# Editing a minibinder against an HNH domain-containing protein

Target, an HNH domain-containing protein: MTDKELDHYNKQQYKKMLAKIKEDSGCVDCGISNHIILDFDHIRDKKYNVSRMIHDGFSWKAIKKEIEKCEVVCANCHRIRTHNRLAG

Starting minibinder: MAEEQIEILDEIIELLEDLAEELEEGGEYDFVEIARDIQMFVKIIRRQVPKTSPESQKRKLRNIKALIDIIADFVGHNSPDAKEIQELFDKLIA

Here is the predicted structure of the unmutated complex.
């Protein structure tokens, strides 16, 4: 097992775990649970973009800590939230 | 020492067998697969102990431990086998 192969394996497991977290939560606004259309929406203290953290080599503990600042929302509800924040 | 590292790795391999059985009894078959993969990775590292730089080995061990951390997070902090495996990895990486 090369370092590259192990890094790839770990990143794939992190992606699977994020998908599981999204699916288990479902969209907090509408309840849809298809992880493919679910995003992590920050509700406080955004430090990192969760979708980039795996690629950027962050530890699982760091990713989990950032997710604690988020709610899971689908793309439609996320777009509505973003509109409402800007429209204020 | 290399001999002490091999003893710790052998203990981890044994504990991973116990963890995989525990996960299987709980019906967590995806995590059984991950535990078996980790065990295979640890066996590979064990064979390479006399041939691999300490830094390269510690980097691989840190990455493999991250997979144990995933299993531990899923089963909760109440899995004694997962916790003991984490502690043994910490000894190897220290």
């Amino acid at each position: 097992m090369t370092d590259k192969e192990l890094d790839h394996y770990n990143k794939q497991q992190y992606k699977k775990m994020l998908a599981k977290i999204k699916e288990d939560s479902g969209c907090v606004d509408c309840g849809i649970s298809n992880h493919i259309i679910l995003d992590f929406d920050h509700i406080r203290d955004k430090k990192y973009n969760v979708s980039r953290m795996i690629h950027d080599g962050f530890s699982w503990k760091a990713i989990k800590k950032e997710i604690e600042k988020c709610e899971v929302v689908c793309a439609n509800c996320h777009r509505i939230r973003t509109h409402n924040r800007l429209a204020g | 020492m290399a001999e002490e590292q091999i003893e710790i790795l052998d203990e981890i391999i044994e504990l991973l067998e116990d963890l995989a059985e525990e996960l299987e009894e709980g019906g967590e078959y995806d995590f059984v697969e991950i535990a078996r993969d980790i065990q295979m990775f640890v066996k590979i590292i064990r064979r390479q102990v006399p041939k691999t730089s300490p830094e390269s080995q510690k980097r691989k061990l840190r990455n493999i431990k991250a997979l144990i951390d995933i299993i531990a997070d899923f089963v909760g902090h109440n899995s004694p086998d997962a916790k003991e495996i984490q502690e043994l990895f910490d000894k190897l990486i220290a």

All structures and outcomes here are computed predictions, and none comes from an assay.

1. I64→F on the binder: predicted binding falls far below the running best, which is the starting design. In the third helix, I64 rests against the target's L6. With phenylalanine there, the complex cannot be modelled reliably, which suggests that the space beside L6 is too tight for a rigid ring. I64 stays.

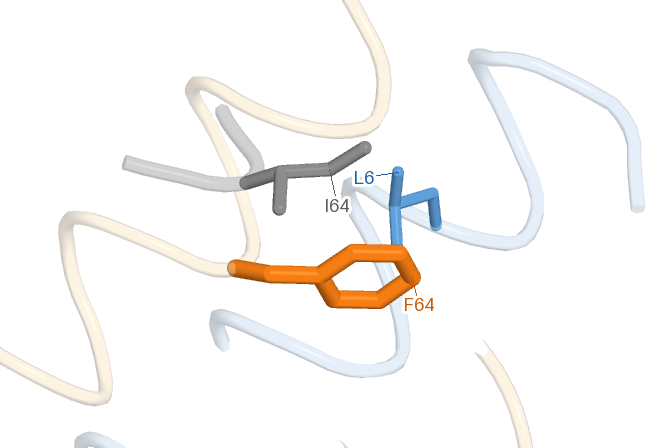
I64→F beside target L6, with the old side chain in gray, the new one in orange and the target in blue. Only one of the repeated predictions is pictured each time, with dashes for its possible hydrogen bonds; the text follows the consensus of the predictions, so the two can differ.

2. Versus the running best, R59→T is predicted to bind about equally well. R59, also in the third helix, forms a salt bridge with the target's D7, whereas the short, neutral threonine only grazes the target's D3. That bridge appears dispensable, but removing it gains nothing, so R59 remains.

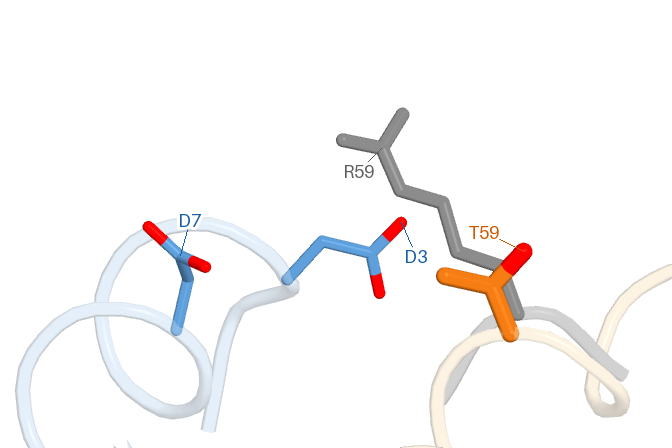
R59→T with target D3 and D7.

3. With D37→F and F41→H assessed together, the modelled binder underperforms the running best by a wide margin. Both sit in the second helix, where D37 hydrogen-bonds to and lies against target Y9, and F41 covers target M1, L6 and Y9. The variant has no dependable placement. Losing the hydrogen bond or making a hydrophobic contact more polar could each be responsible. Neither edit is kept.

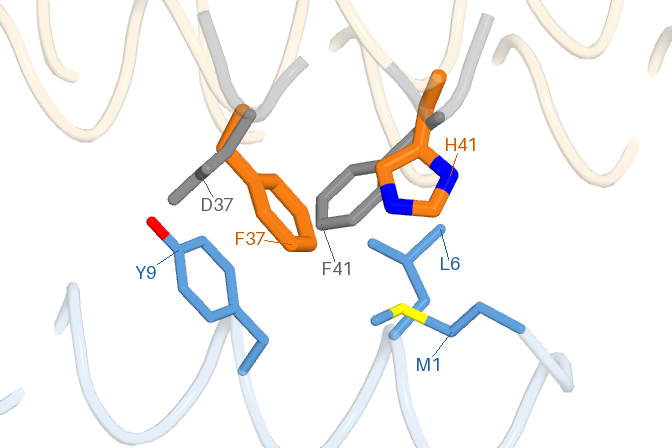
D37→F and F41→H with target M1, L6 and Y9.

4. Should A66→R be made, predicted recognition of the target stays about the same. A66, in the third helix, only brushes target N10 and Y14. Arginine lies against Y14 and makes backbone-mediated hydrogen bonds with target Y14, G57 and F58. Elsewhere, binder R59 gains a salt bridge to target D3 and binder D73 leans on target W60, but binder K60, D73 and F74 lose their packing against target D3, K64 and K20, respectively. Gains and losses may cancel, and alanine stays.

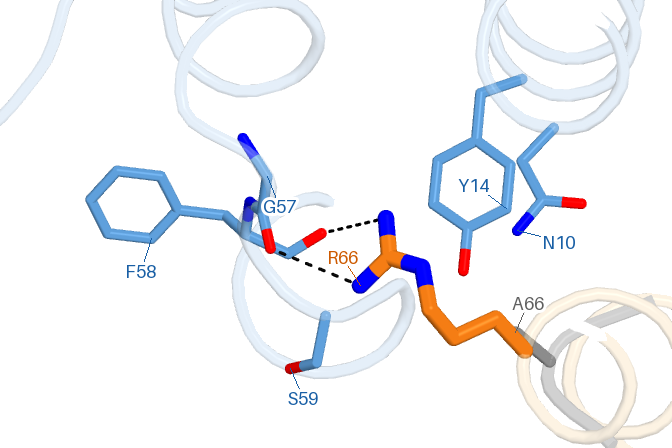
A66→R with target N10, Y14, G57, F58 and S59.

5. L67→F on the binder: predicted binding drops sharply against the running best. L67 sits midway along the third helix, nestled against Y9, N10 and Q13 of a target helix. The phenylalanine variant yields no trustworthy complex. Since the ring is still hydrophobic, size or shape is the likelier problem. Leucine is retained.

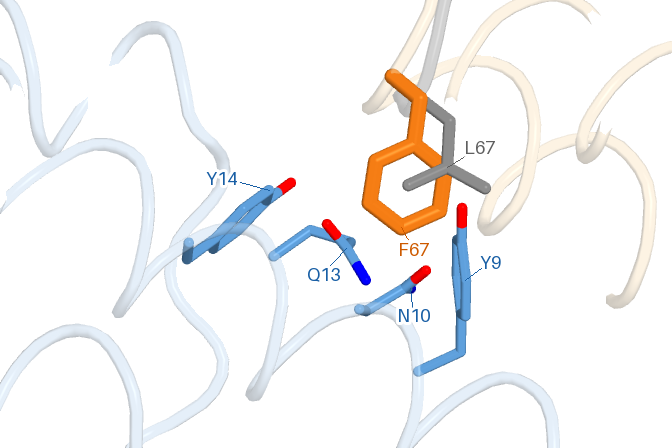
L67→F with target Y9, N10, Q13 and Y14.

6. Versus the running best, F31→Q with F41→V is predicted to bind far worse. These second-helix rings contact separate parts of the target: F31 lies on M17, and F41 on M1, L6 and Y9. Glutamine is polar and valine is much shorter, so both could leave hydrophobic surface poorly covered. With no reliable arrangement to inspect, their effects cannot be separated, and both are discarded.

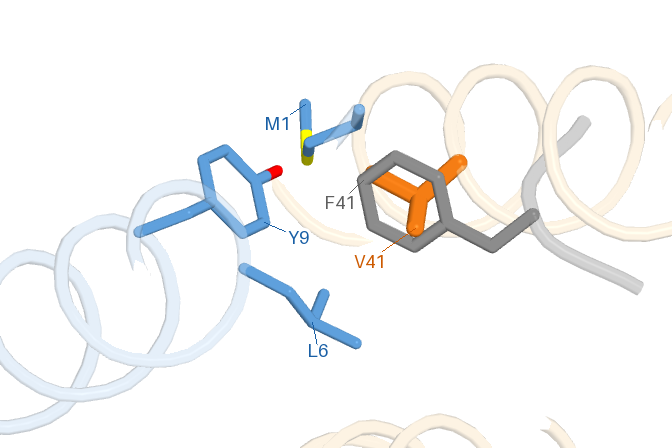
F41→V with target M1, L6 and Y9.

7. With F41→Y and K60→H assessed together, the modelled binder falls far short of the running best, and its placement is uncertain. Tyrosine adds a hydroxyl to the ring that meets target M1, L6 and Y9. Histidine, shorter and mostly uncharged, replaces a third-helix lysine that runs along target M1, D3 and L6 and forms a salt bridge with D3. Either change could be costly, and neither carries forward.

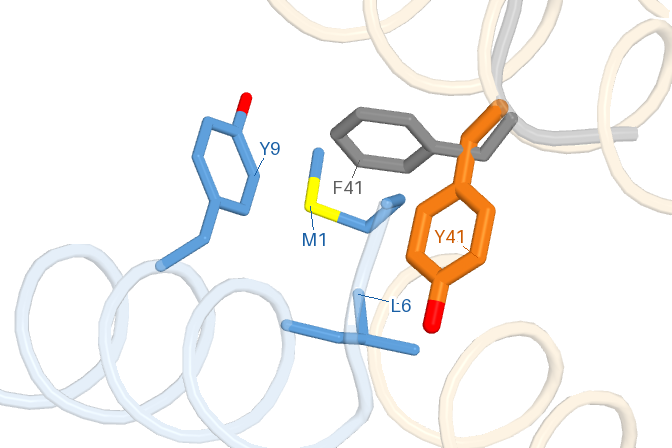
F41→Y with target M1, L6 and Y9, the variant laid onto the earlier design's pose.

8. Should F31→K be made, predicted recognition of the target deteriorates severely. The ring that lay on target M17 gives way to a flexible, charged chain, and no convincing complex emerges. This lone edit shows that position 31 matters, probably because methionine suits a nonpolar partner, though the ring may also support the binder's own fold. F31 stays.

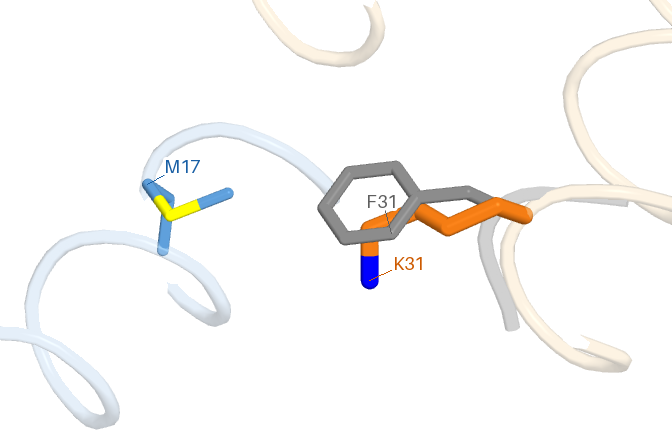
F31→K with target M17.

9. L67→H on the binder: predicted binding is far down on the running best. Histidine might seem suited to target Y9, N10 and Q13, which all carry polar groups, yet the variant finds no well-defined position. Both a polar and a nonpolar ring have now fared badly here, suggesting that leucine's branched shape is what fits. L67 stays.

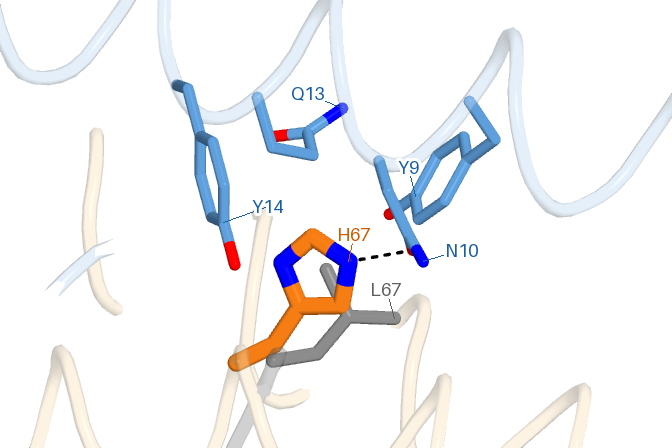
L67→H with target Y9, N10, Q13 and Y14.

10. Versus the running best, K60→R is predicted to bind about as well. Arginine preserves the salt bridge to target D3 and the packing against D3 and L6, while giving up contact with target M1. Another long, positive side chain seems adequate in this design, but it offers no advantage, so lysine remains.

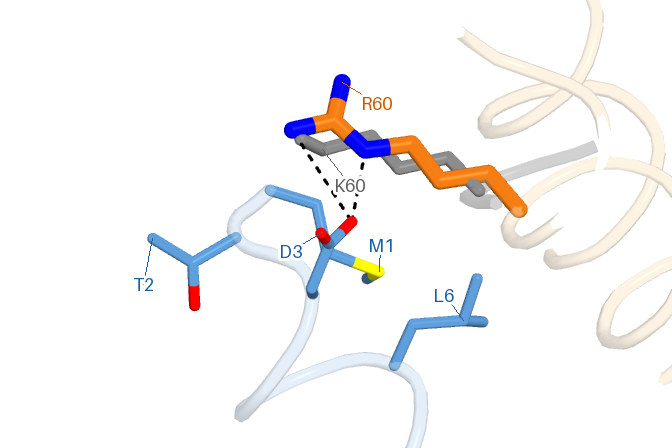
K60→R with target M1, T2, D3 and L6.

11. With K60→V assessed, the modelled binder underperforms the running best, and the complex is poorly defined. Valine has no charge to pair with target D3 and little length to lay along target M1 and L6. Set beside the arginine result, this suggests that position 60 needs reach, positive charge or both. The edit is dropped.

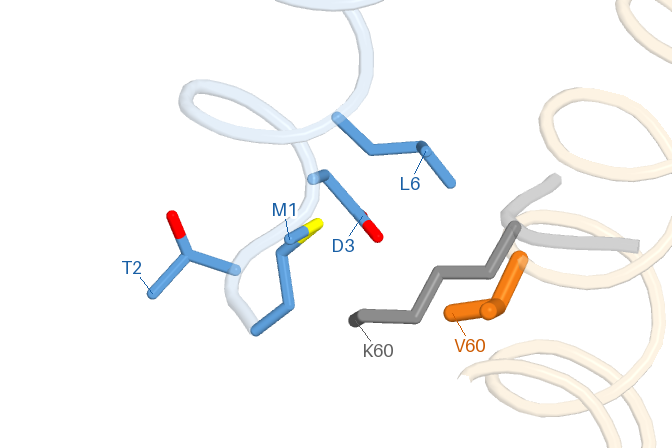
K60→V with target M1, T2, D3 and L6.

12. Should P54→T be made, predicted recognition of the target improves. Neither residue makes a lasting contact with the target, so the contacts do not explain the gain. The position is near the start of the third helix, where replacing proline might subtly alter the backbone, but that is conjecture. This variant becomes the running best.

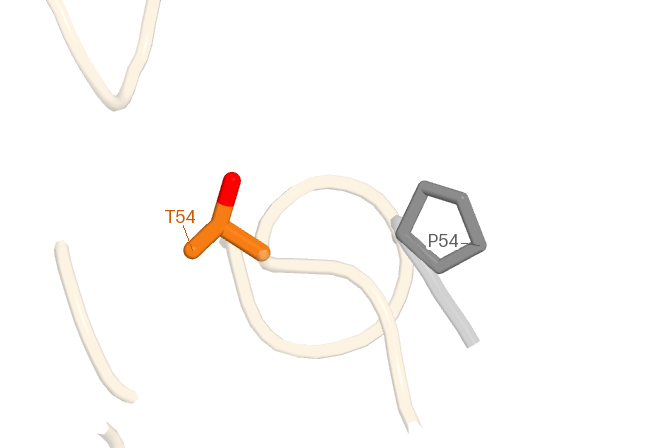
P54→T, with the old binder laid onto the new pose and no target residue near enough to draw.

13. A66→D on the binder: predicted binding rises above the running best. Alanine only skims target N10, Y14 and W60. Aspartate settles against Y14 and W60, hydrogen-bonding to Y14 and to the backbone of W60. Arginine also made hydrogen bonds from here, but disturbed other contacts, so the advantage plausibly lies in a short acceptor that fits without that cost. D66 joins T54 in the running best.

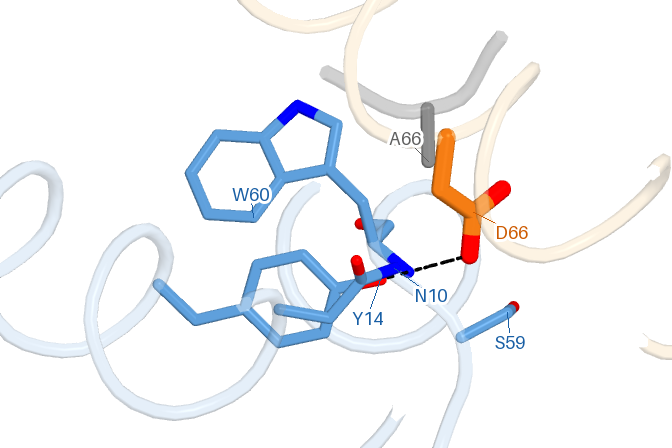
A66→D with target N10, Y14, S59 and W60.

14. Versus the running best, N63→K is predicted to bind about equally well. N63, in the third helix, touches target L6, hydrogen-bonds to target D7 and makes a backbone-mediated hydrogen bond with target N10. Lysine keeps the L6 and N10 contacts, lies along D7 and pairs with it through a salt bridge. The charge pair may be worth little more than the hydrogen bond it replaces. The variant is not adopted.

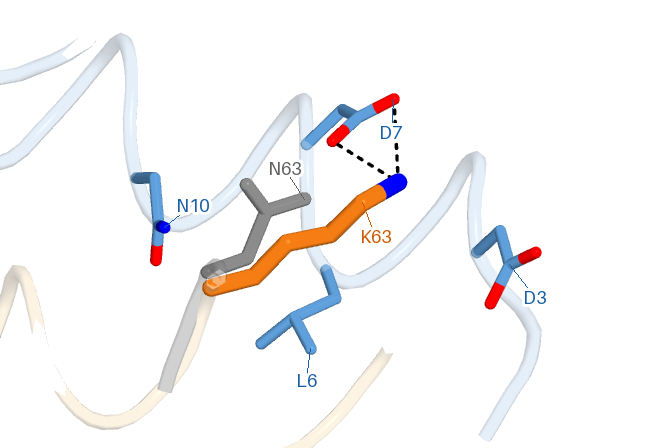
N63→K with target D3, L6, D7 and N10.

15. With N63→K and F74→M assessed together, the modelled binder outperforms the running best. K63 again forms a salt bridge with target D7. Toward the end of the third helix, F74 lay against target K20 alone, whereas flexible methionine spreads across target M17, K20 and I21. Because N63→K by itself changed little, this broader hydrophobic contact is the likely source of the gain, though M74 may depend on K63. Both edits enter the running best.

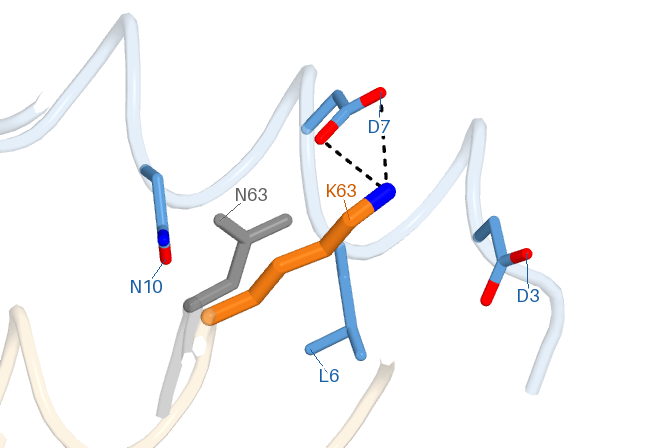
N63→K in the paired variant, with target D3, L6, D7 and N10.

16. Should K60→R be made in this updated design, predicted recognition of the target deteriorates. Arginine keeps the salt bridge to target D3 but loses lysine's packing on target M1 and D3. Farther away, binder D66 gains packing on target Y14, while binder M74 slips off target M17 and I21. The same edit was neutral earlier, so its cost here may come from unsettling the newer methionine contacts. K60 stays.

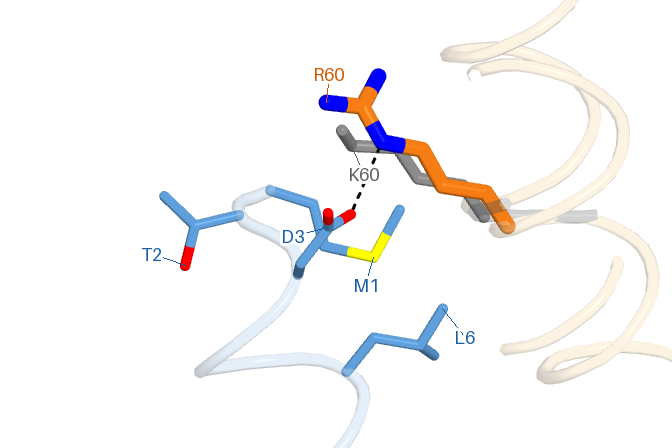
K60→R in the updated design, with target M1, T2, D3 and L6.

17. D30→E with D69→H on the binder: predicted binding is down on the running best. D30, in the second helix, has no stable target contact, and glutamate only grazes target K16, M17 and K20. In the third helix, D69 brushes target W60 and K61, and histidine brushes only W60. Binder I34 also loses its contact with target Q13. That loss may contribute, but neither edit can be singled out, and both are dropped.

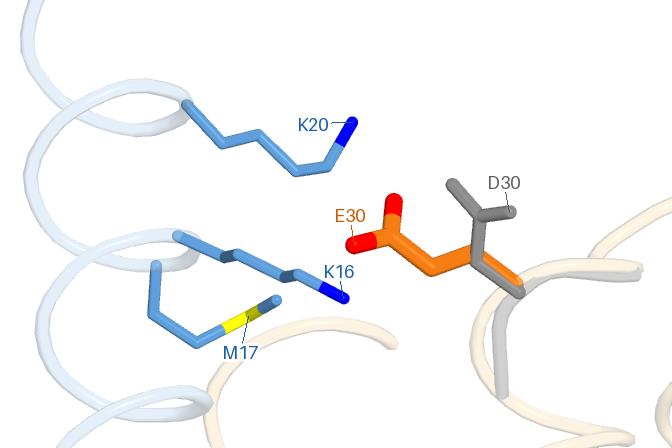
D30→E with target K16, M17 and K20.

18. Versus the running best, D69→H with I70→M is predicted to bind about the same. H69 now rests against target K61. M70 keeps isoleucine's contacts with target Y14, M17 and W60 and extends to target Q13. Binder D66 also gains contact with target S59, and binder M74 with target W60. Touching more of the target brings no clear benefit here, and the running best is unchanged.

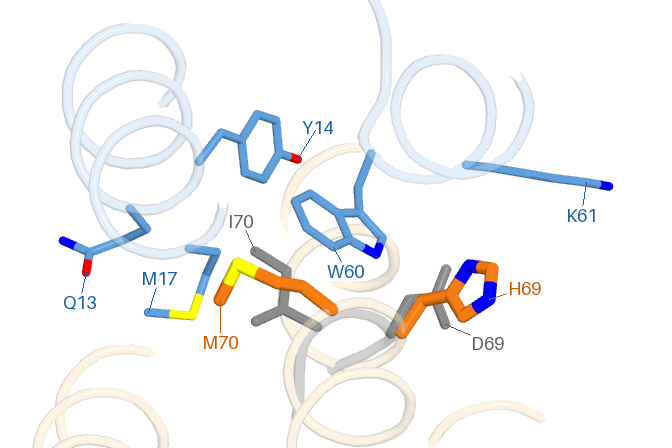
I70→M and D69→H with target Q13, Y14, M17, W60 and K61.

19. With E84→Q assessed, the modelled binder performs like the running best. This position is in the fourth helix, and neither side chain holds any contact with the target. Removing a charge away from the interface appears to matter little, and E84 remains.

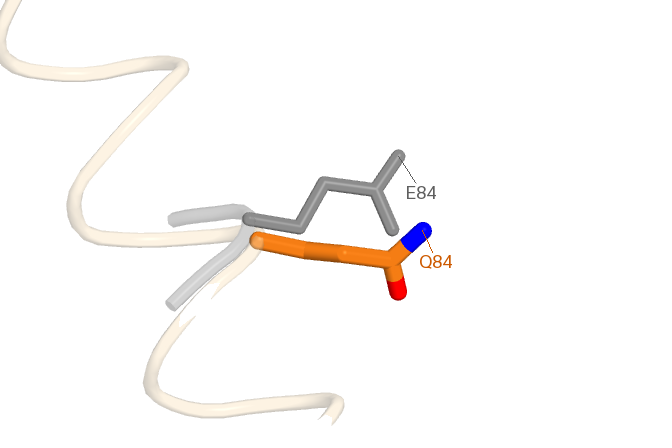
E84→Q, with no target residue near enough to draw.

The best design overall is variant 15, which carries P54→T, N63→K, A66→D and F74→M. Its interface is modelled with confidence, and it is predicted to bind far better than the starting design.

Final minibinder: MAEEQIEILDEIIELLEDLAEELEEGGEYDFVEIARDIQMFVKIIRRQVPKTSTESQKRKLRKIKDLIDIIADMVGHNSPDAKEIQELFDKLIA

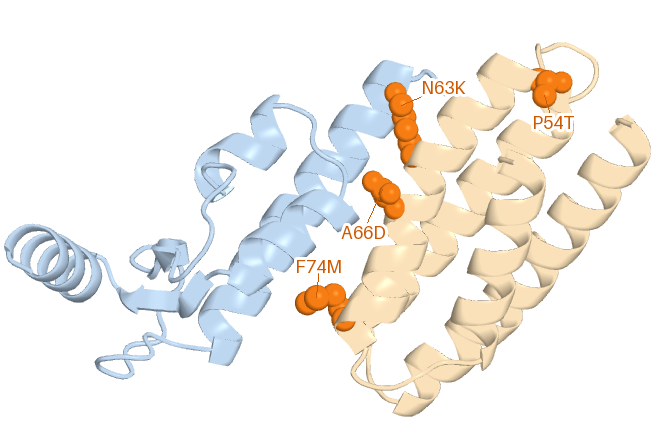
The whole final complex, with the target in pale blue, the binder in pale orange and the side chains that differ from the start as orange spheres.

The predictions favor a binder whose second and third helices lay closely fitting nonpolar side chains along the target's L6 to I21 stretch. Binder I64 meets target L6, L67 fits against target Y9, N10 and Q13, and F31 covers target M17 and K20. Rings at 64 or 67 and lysine at 31 are best avoided. F41, over target M1, L6 and Y9, and D37, hydrogen-bonded to Y9, are worth preserving, although they were only changed in paired edits. Binder I70 lies on target Y14, M17 and W60, and methionine is tolerated there alongside H69. At 74, methionine reaching target M17, K20 and I21 is favored in combination with K63.

Around these contacts, the predictions favor specific polar partners. Target D3 is best served by lysine at binder position 60, where valine is worse and arginine is at best equivalent. Binder K63 pairs with target D7, while the charge at 59 seems less important. A short aspartate at 66 suits target Y14 and the W60 backbone, and binder D73, never varied, bonds to target W60 and K64. Threonine is preferred to proline at 54, for reasons the contacts leave open. Added contacts or salt bridges do not guarantee stronger predicted binding, and they appear most useful when the existing packing stays intact.